How does an antibody grip a surface where large, greasy rings sit among charged side chains? The target here, gas vesicle protein GvpG from Brockia lithotrophica, poses that problem with a helical stretch of tryptophans and glutamates beside a loop. Burying the rings is generally favourable, but burying a carboxylate costs it its water. Every structure and binding outcome below is computed, not measured.

Target sequence: MDAGTSDSIFYVRELLARFGARIYLGKRQWELEWMEEELDELFESGLILREEYLKAKRILSRELRELAHTSDVSESPAEGE

Starting antibody Fv: VH: QVQLVQSGAEVRKPGASTKVSCKASGYTFKINFIHWVRQAPGQGLEWMGIIHVNDGDATYAQKLQGRVTMTRDTSTSTVYMELSSLRSEDTAVYYCARLSSGSLTDAYAFAYWGQGTLVTVSS VL: QSVLTQPSSVSGTPGQRVTISCSGSSSNIGAAYVNWYQQLPGTAPKLLIYGDDKRPSGVPDRFSGSKSGTSASLAISGLQSEDEADYYCAATDVSIVELVFGGGTKLTVL

Predicted complex (target, then binder):
């Protein structure tokens, strides 16, 4: 239907849920990294389409970059000019 | 083939600390979580915590928070579990454990276990 | 006490089918996969069942797992003397984000 949800982490969670993936690690970065590993395994096993894989990878990469940026902002005041 | 080899048995007095090592070999995983599980004599399994070897961060079972620290040395592929302020009830076999990289759906399905390290706390 | 409830012991004779129950809650068995471990005396636990009902390579098909609601079960068909061991269920409790184990079940083969 609407492709709006397909541009968010929800798209990746729905894709992985087709294979029963339930990832609870207590840290968002760990969960995103684990989701990426699972996504890679599904693609290498031929269980998802290349288009699905590439879209999910882009979303995960963006989420990991945004999480790293948030951590850098939290630590940036300690850096010199 | 993946192996987890732990340091040898230890005897400690109450109030001391123990630091158990777990060396991983066999190949490199992209994402590497090591868990620690202990088992007191004649008792069941108790999860202690998890370390993300890649970033060195760890989370611990609430009951052990403040007494347990997990660290790693990436150059030697070794993780460490340190338990402080030892009591007699800390006498147990301590295991490191790791999931299979091919386990797509569960980070807590431990396909690989170390041989165990007996830590005896005696007065 | 263990968070997941298992019978302390079960017994059977060679060739029988036995089951080991594991009872939890909506925050663990109801929300996460159940794994089962076999522990022979003096050895580390061995993964027997993962993902509720899947067997790792090398585990005989006479071992099977199942889950309904907040309860799980391990079934062992064609019971053999080498099955005499302790068996543990485990699941993540998502409310505290910790792995929780059952108290273990000692299987005796008569």
């Amino acid at each position: 239907m609407d492709a709006g949800t397909s541009d968010s982490i929800f798209y990746v969670r729905e894709l992985l849920a087709r294979f029963g993936a339930r990832i609870y690690l207590g840290k968002r970065q760990w969960e995103l990294e684990w989701m990426e590993e699972e996504l890679d395994e599904l693609f290498e096993s031929g269980l998802i389409l290349r288009e699905e894989y590439l879209k999910a990878k882009r979303i995960l990469s963006r989420e990991l970059r945004e999480l790293a940026h948030t951590s850098d902002v939290s630590e940036s005041p300690a850096e010199g000019e | 083939q993946v192996q987890l080899v732990q340091s040898g048995a230890e005897v400690r007095k109450p109030g001391a600390s123990t630091k158990v090592s777990c060396k991983a070999s066999g190949y490199t995983f992209k994402i590497n979580f090591i868990h620690w599980v202990r088992q007191a004599p004649g008792q069941g399994l108790e999860w202690m915590g998890i370390i993300h070897v890649n970033d060195g961060d760890a989370t611990y079972a609430q009951k052990l928070q403040g007494r347990v620290t997990m660290t790693r040395d990436t150059s030697t592929s070794t993780v460490y579990m340190e338990l402080s302020s030892l009591r007699s009830e800390d006498t147990a076999v301590y295991y490191c454990a790791r999931l299979s990289s091919g386990s797509l759906t569960d980070a807590y399905a431990f396909a690989y276990w170390g041989q165990g390290t007996l830590v005896t706390v005696s007065s | 006490q263990s968070v997941l409830t298992q019978p302390s012991s079960v017994s059977g004779t060679p060739g029988q089918r036995v089951t080991i129950s594991c009872s939890g809650s909506s925050s663990n068995i109801g929300a996460a996969y159940v794994n089962w471990y076999q522990q022979l005396p003096g050895t580390a636990p061995k993964l027997l069942i993962y993902g509720d009902d899947k067997r790792p390579s090398g585990v005989p098909d006479r071992f099977s797992g199942s889950k309904s609601g907040t309860s799980a079960s391990l079934a062992i068909s064609g019971l053999q003397s080498e099955d005499e061991a302790d068996y543990y269920c485990a699941a993540t409790d998502v409310s505290i984000v910790e792995l929780v184990f059952g108290g273990g079940t000692k299987l005796t083969v008569l």

Numbering runs sequentially along each chain. Antibody residues are marked heavy-chain or light-chain, and all others belong to the target.

In the starting model, heavy-chain Ile31, Phe33, His52 and Leu99 lie against the helix around the target's Trp30 and Trp34, while the light chain meets the loop from Gly20 to Gly26. This design begins as the current lead, against which each round is built and judged.

Problem: What is the predicted effect of light-chain A32G on binding?

Solution: Neutral. This CDR-L1 position only grazes the target's Arg22, with or without its methyl group. Light-chain Tyr33 gains a hydrogen bond to the Ala21 backbone, to no evident benefit, and the lead stays.

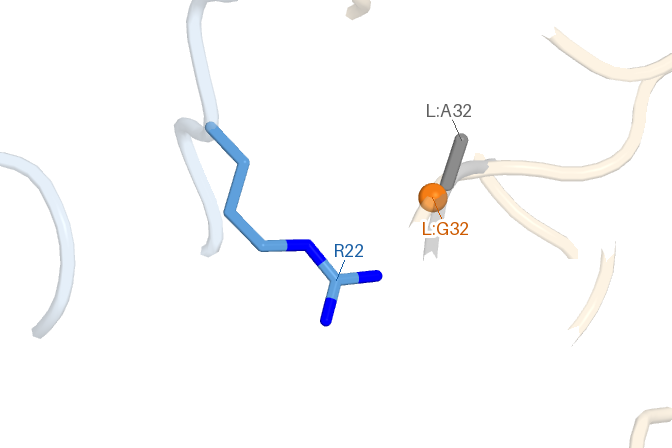
Light-chain A32G beside the target's Arg22, with the old side chain gray, the new one orange and target residues blue. The close-ups each come from a single predicted structure, whose polar contacts are dashed; the text follows the consensus of the predictions, so the two can differ.

Problem: Should heavy-chain S101V with L104G be prioritized?

Solution: There is no particular reason, as predicted binding is about the same. In CDR-H3, glycine gives up leucine's packing on Glu38 and Leu42, and valine, like the serine before it, only brushes the target. The pose shifts: heavy-chain Arg98 gains salt bridges to Glu37 and Glu41, while heavy-chain Ile31 and Leu99 leave Trp34. These changes may cancel, and neither mutation is kept.

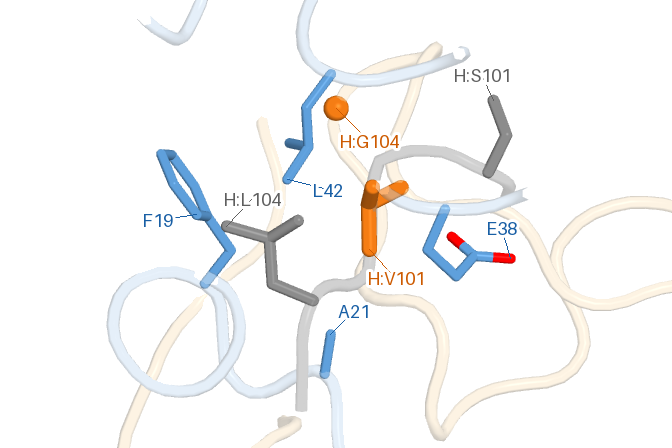
Heavy-chain S101V and L104G near the target's Phe19, Ala21, Glu38 and Leu42, with the old binder laid onto the new pose.

Problem: Is heavy-chain I31S with F33Y a gain, a loss or neutral?

Solution: A predicted loss, so the pair is dropped. In CDR-H1, the isoleucine lay on Glu33, Trp34 and Glu37, and the phenylalanine on Leu25, Trp30 and Trp34. The variant has no reliable pose. Added polarity may suit this greasy patch poorly, but either mutation could be responsible.

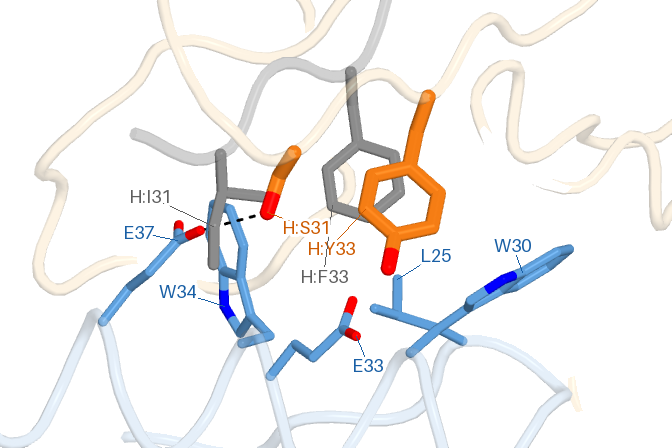
Heavy-chain I31S and F33Y with the target's Leu25, Trp30, Glu33, Trp34 and Glu37.

Problem: Does heavy-chain H52D with Y108G favour binding or disfavour it?

Solution: The pair is predicted to disfavour it and is discarded. The CDR-H2 histidine lay against Trp30 and hydrogen-bonded to it and to Glu33, while the CDR-H3 tyrosine skimmed Tyr24 and Leu25. The variant cannot be placed with confidence, though losing both rings and putting an acid near Glu33 are plausible costs.

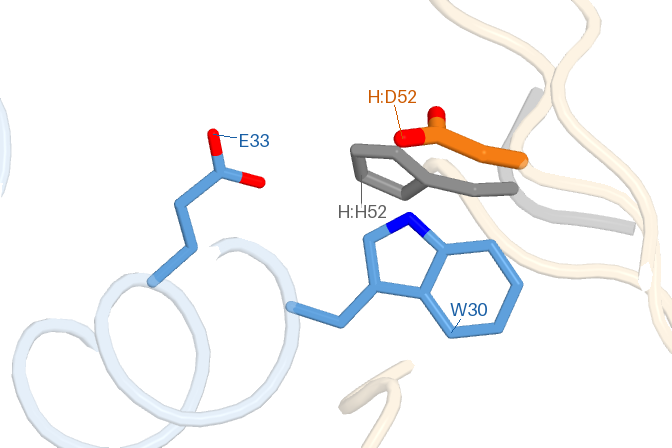
Heavy-chain H52D by the target's Trp30 and Glu33, with the variant laid onto the earlier pose.

Problem: Is the antibody a worse binder after heavy-chain T105R?

Solution: No, it is predicted to bind about the same. The CDR-H3 threonine brushed Gly20 and Ala21, and arginine brushes Trp34 and Glu38 instead. A positive charge looks attractive near glutamates, but no salt bridge forms, and the lead stands.

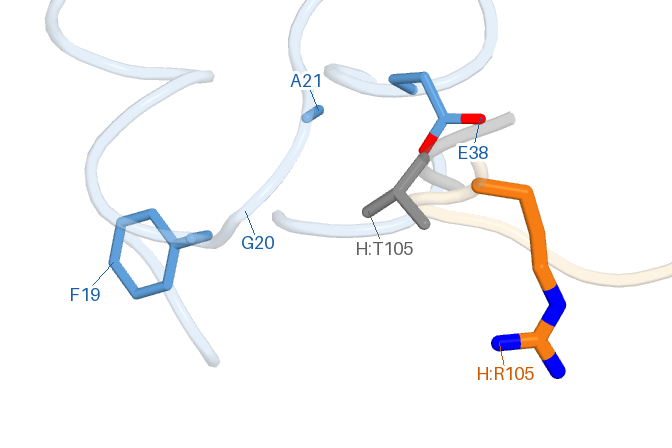
Heavy-chain T105R near the target's Phe19, Gly20, Ala21 and Glu38.

Problem: What happens to binding with heavy-chain I31L?

Solution: Very little, by the prediction. Leucine keeps isoleucine's packing on Glu33 and Trp34 but loses Glu37. Either hydrophobic shape seems to serve, and the lead keeps isoleucine.

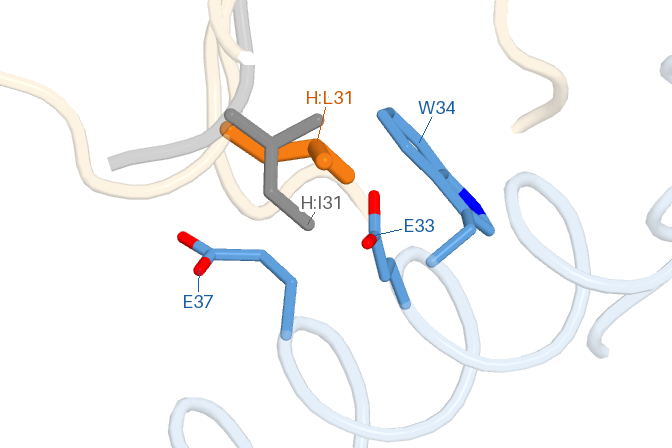
Heavy-chain I31L against the target's Glu33, Trp34 and Glu37.

Problem: What is the predicted effect of heavy-chain F33P with T59I?

Solution: Negative, and both are set aside. Proline removes the ring that spanned Leu25, Trp30 and Trp34, while isoleucine replaces a CDR-H2 threonine resting on Lys27 and Trp30. No dependable pose emerges. Both replacements of heavy-chain Phe33 have now accompanied a loss, although neither was tested alone.

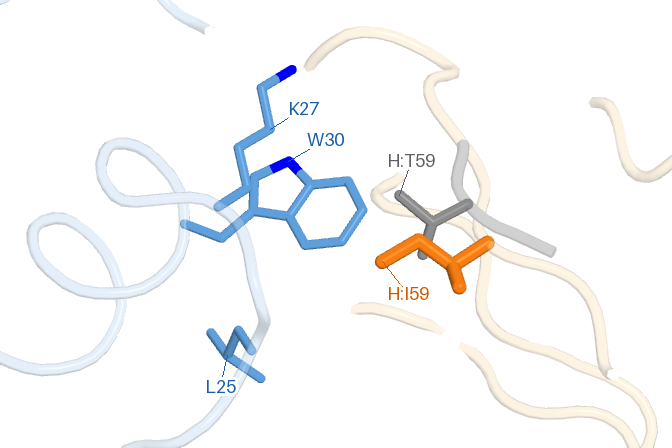
Heavy-chain T59I with the target's Leu25, Lys27 and Trp30.

Problem: Does heavy-chain F29S with L99F deserve priority?

Solution: Yes, predicted binding rises, and this becomes the current lead. In CDR-H1, a phenylalanine with no steady target contact gives way to a serine that hydrogen-bonds to Glu37. In CDR-H3, phenylalanine takes over leucine's place on Trp34, setting ring against ring. The backbone of heavy-chain Ser103 also bonds to Glu41, while heavy-chain Leu104 leaves Glu38. Either mutation, or both, could explain the gain.

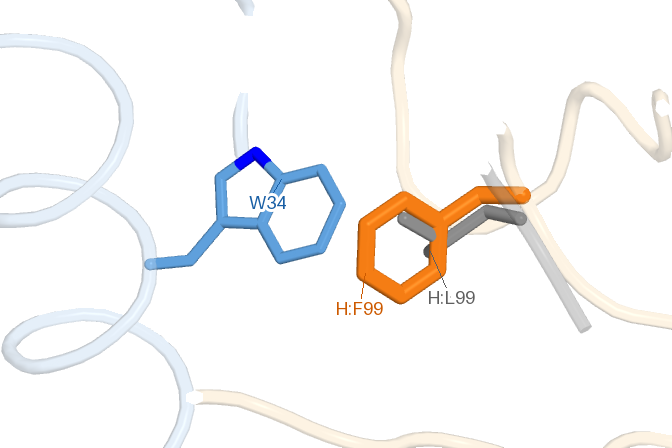
Heavy-chain L99F against the target's Trp34.

Problem: How would you label heavy-chain D106S with light-chain A32V: gain, loss or neutral?

Solution: Loss, in the prediction, so the lead is unchanged. Valine packs on Arg22 and Tyr24, where alanine only grazed Arg22. Serine keeps the CDR-H3 aspartate's faint contact with Trp34 but not with Arg22. Heavy-chain Tyr108 gains a hydrogen bond to the Tyr24 backbone, while heavy-chain His52 loses its bond to Glu33. Closer contact at the loop may have cost some grip on the helix.

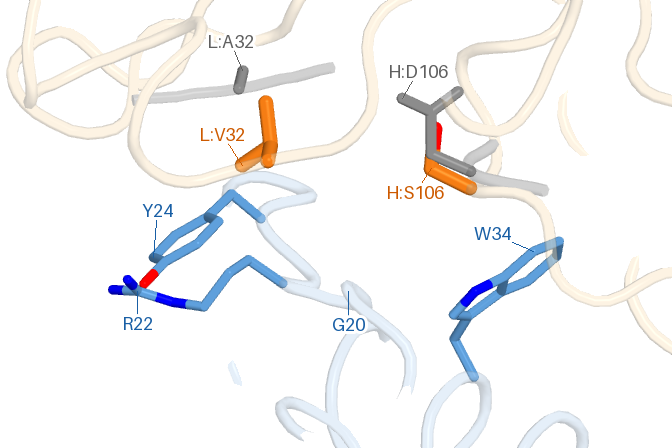
Light-chain A32V and heavy-chain D106S with the target's Gly20, Arg22, Tyr24 and Trp34.

Problem: Is binding favoured or disfavoured by heavy-chain T105F with light-chain Y33V?

Solution: Neither, the prediction suggests. Phenylalanine settles on Phe19 and Gly20, where threonine had little contact with the target. Valine gives up the CDR-L1 tyrosine's packing and hydrogen bond at Gly20, and heavy-chain Ser103 loses its bond to Glu41. This looks like an even trade, and it is not adopted.

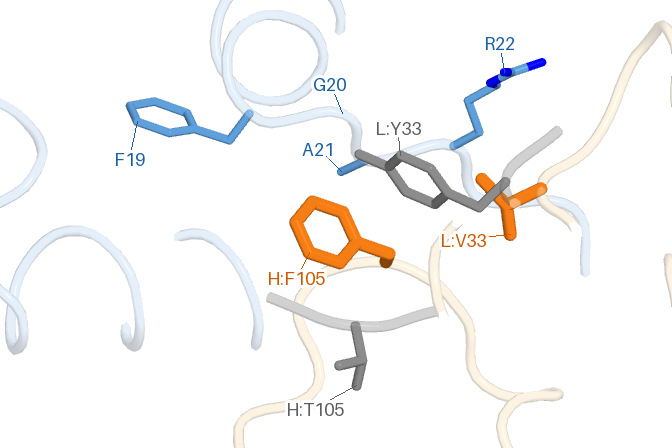
Heavy-chain T105F and light-chain Y33V along the target's Phe19, Gly20, Ala21 and Arg22.

Problem: Does heavy-chain H52Y make a worse binder than the current lead?

Solution: No, it is predicted to bind better and becomes the lead. Tyrosine loses histidine's hydrogen bond to Trp30 but keeps one to Glu33, and it packs on both residues. Heavy-chain Ile31 also regains Glu37. The larger ring probably covers more of the helix while still offering the glutamate a donor.

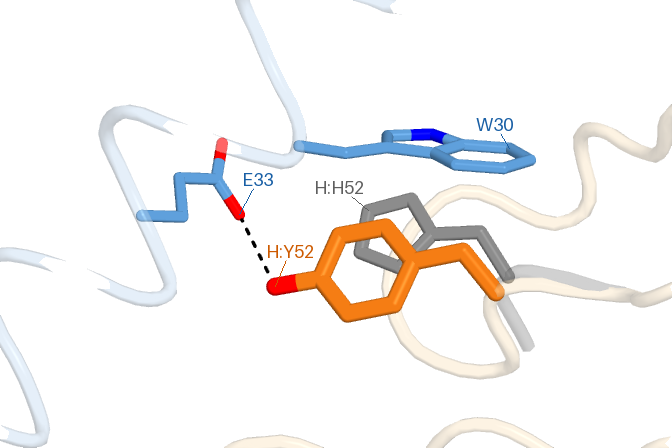
Heavy-chain H52Y against the target's Trp30 and Glu33.

Problem: What happens if we go with heavy-chain Y52R and T105N?

Solution: Predicted binding gets much weaker, and the tyrosine stays. Arginine still lies on Trp30 and forms a salt bridge with Glu33, and asparagine packs on Gly20 and Ala21. However, heavy-chain Lys30 loses its salt bridge to Asp40, and heavy-chain Asp55 and Thr59 let go of Trp30, though heavy-chain Asp57 gains a bond there. Since earlier changes at heavy-chain 105 were tolerated, the missing ring is the likelier cause.

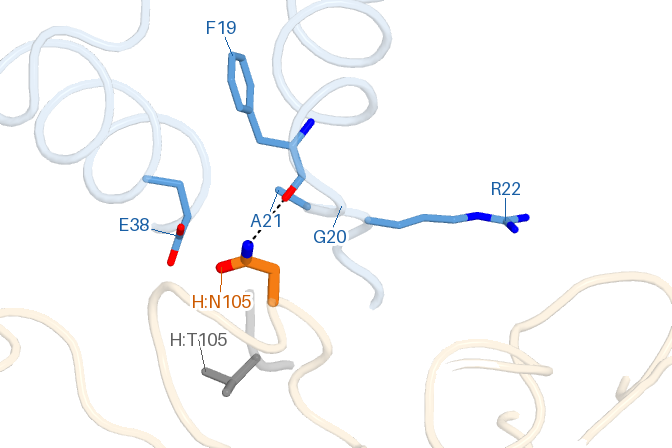
Heavy-chain T105N near the target's Phe19, Gly20, Ala21, Arg22 and Glu38.

Problem: What is the expected effect of heavy-chain Y52I on its own?

Solution: Strongly negative, so it is rejected. Isoleucine has neither the flat face that covered Trp30 nor a donor for Glu33, and the variant yields no trustworthy pose. Hydrophobicity alone appears insufficient here.

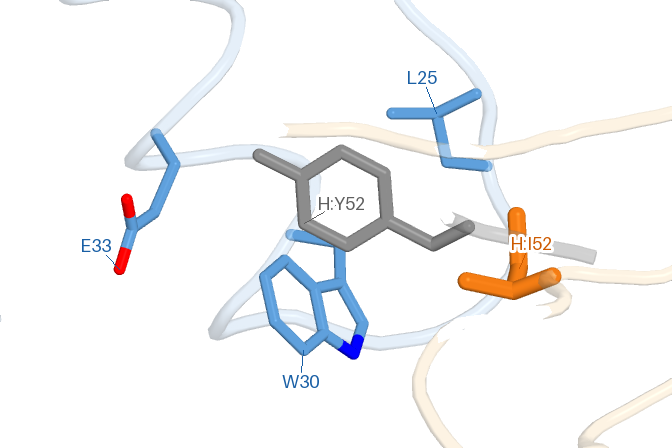
Heavy-chain Y52I with the target's Leu25, Trp30 and Glu33.

Problem: Should heavy-chain Y52E with L104Q be prioritized?

Solution: No, predicted binding falls sharply, and the lead holds. Glutamate still touches Trp30 but loses tyrosine's contacts with Glu33, which it may repel. Glutamine replaces a leucine that only skimmed Phe19, and its backbone hydrogen-bonds to Glu38. Even with that bond and another from heavy-chain Lys30 to Glu37, the pair fares like the other variants lacking a ring at heavy-chain 52.

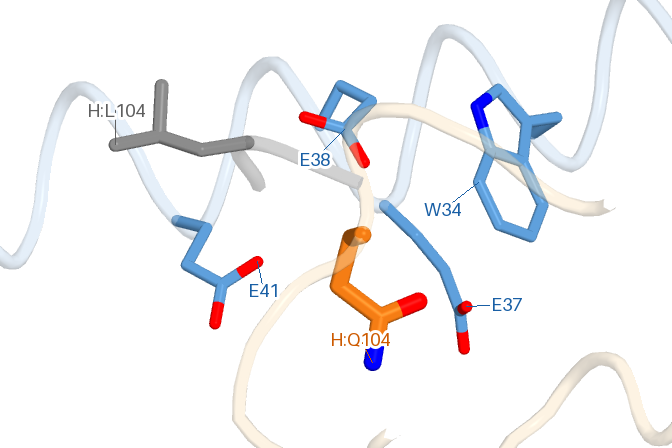
Heavy-chain L104Q near the target's Trp34, Glu37, Glu38 and Glu41, with the old binder laid onto the new pose.

Problem: Is heavy-chain S103V a gain, a loss or neutral?

Solution: Neutral in the prediction, and it is not kept. The CDR-H3 serine sits loosely by Glu38 and Glu41 in this lead, whereas valine packs on Leu42 and Leu47. Heavy-chain Thr59 slips off Lys27, but the contacts do not clearly explain why the new packing earns nothing.

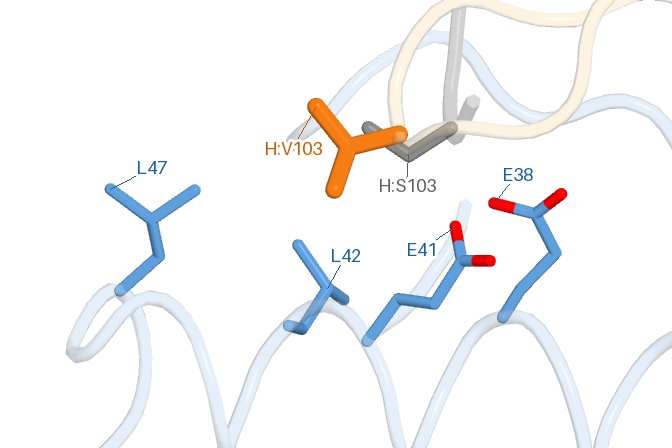
Heavy-chain S103V with the target's Glu38, Glu41, Leu42 and Leu47.

Problem: Does heavy-chain F99L with Y108V favour binding?

Solution: It is predicted to disfavour it, so both rings are retained. The pose shifts: leucine meets Ile23 where phenylalanine lightly touched Trp34, and valine lies on Gly20, Ala21 and Trp34 where tyrosine lay on Leu25. Heavy-chain Ala107 leaves Trp34. The rings may help seat CDR-H3, though their roles cannot be separated.

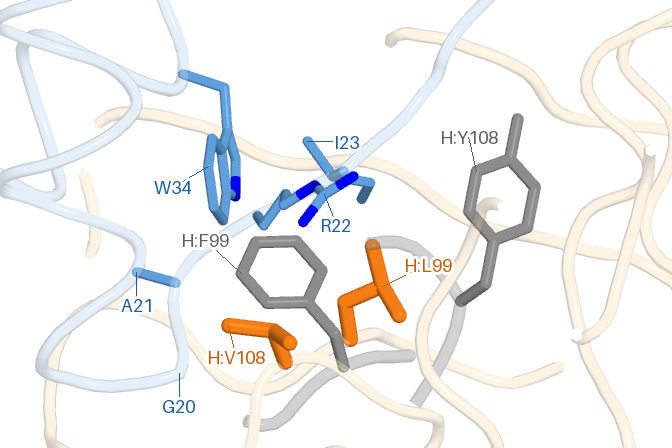
Heavy-chain F99L and Y108V with the target's Gly20, Ala21, Arg22, Ile23 and Trp34, with the old binder laid onto the new pose.

Problem: Is binding worse after heavy-chain L104F?

Solution: No, it is predicted to be about the same, and leucine stays. Where leucine skimmed Phe19, phenylalanine packs on Glu41 and Leu42, and CDR-H3 gains backbone hydrogen bonds to Ala21 and Arg22. These additions would suggest a gain, so contacts alone do not explain the result.

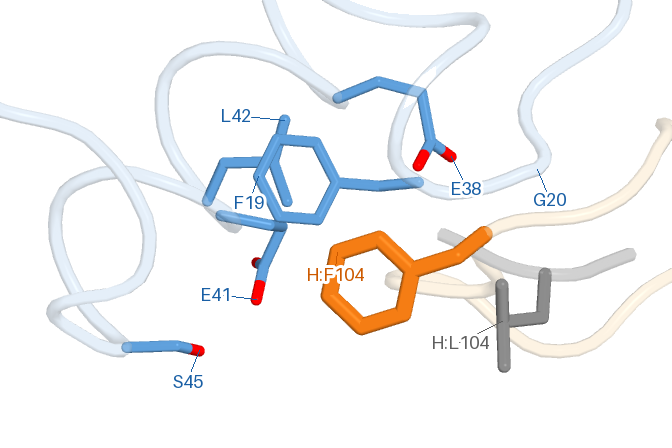
Heavy-chain L104F among the target's Phe19, Gly20, Glu38, Glu41, Leu42 and Ser45.

Problem: What happens to binding with heavy-chain I31L and G102P?

Solution: It is predicted to improve, giving a new lead. Leucine preserves the packing on Glu33, Trp34 and Glu37 and adds a backbone hydrogen bond to Glu37. Glycine hardly reached Glu38 and Glu41, but proline packs on both, as well as Trp34 and Glu37, and may stiffen CDR-H3. Heavy-chain Lys30 and Ser103 gain bonds to Glu37 and Glu41, respectively. Heavy-chain I31L was neutral on the starting design, which points toward proline, but G102P was never tested alone.

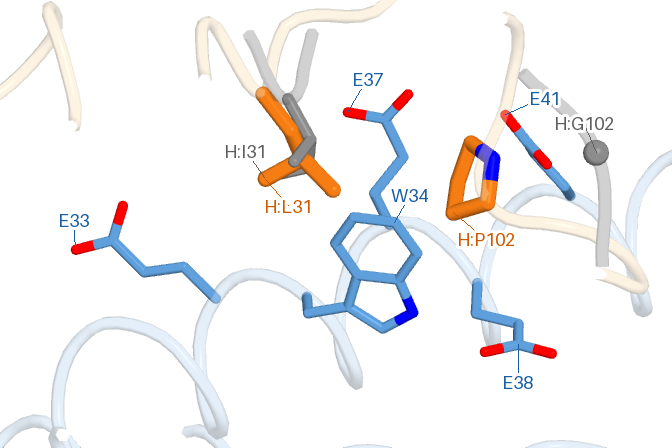
Heavy-chain I31L and G102P against the target's Glu33, Trp34, Glu37, Glu38 and Glu41.

The best design overall carries heavy-chain F29S, I31L, H52Y, L99F and G102P. It is predicted to bind far better than the start, with moderate confidence in the modelled interface.

Final sequence: VH: QVQLVQSGAEVRKPGASTKVSCKASGYTSKLNFIHWVRQAPGQGLEWMGIIYVNDGDATYAQKLQGRVTMTRDTSTSTVYMELSSLRSEDTAVYYCARFSSPSLTDAYAFAYWGQGTLVTVSS VL: QSVLTQPSSVSGTPGQRVTISCSGSSSNIGAAYVNWYQQLPGTAPKLLIYGDDKRPSGVPDRFSGSKSGTSASLAISGLQSEDEADYYCAATDVSIVELVFGGGTKLTVL

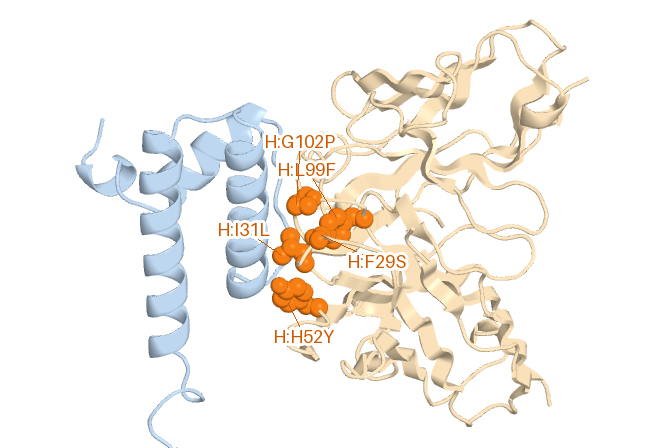
The whole final complex, with the target pale blue, the binder pale orange and side chains that differ from the start as orange spheres.

What, then, does this target want? The predictions favour covering its Trp30 and Trp34 with rings and nonpolar side chains while offering hydrogen bonds to the neighbouring glutamates. The clearest preference is at heavy-chain 52, for an aromatic donor facing Trp30 and Glu33, with tyrosine ahead of histidine. The favoured design also has heavy-chain Phe33 across Leu25 and both tryptophans, a hydrophobic residue at heavy-chain 31, heavy-chain Phe99 and Pro102 on Trp34, and heavy-chain Tyr108 on Leu25. Serines at heavy-chain 29 and 103 supply uncharged partners for Glu37 and Glu41. Most of these choices rest on paired mutations and are less certain.

The predictions argue against charged or aliphatic residues at heavy-chain 52 and, more tentatively, against replacing heavy-chain Phe33 or Tyr108. They show no reward for extra packing from heavy-chain 103 to 105 or from light-chain 32, and they favour keeping the grip around the tryptophans over adding contacts at the edges.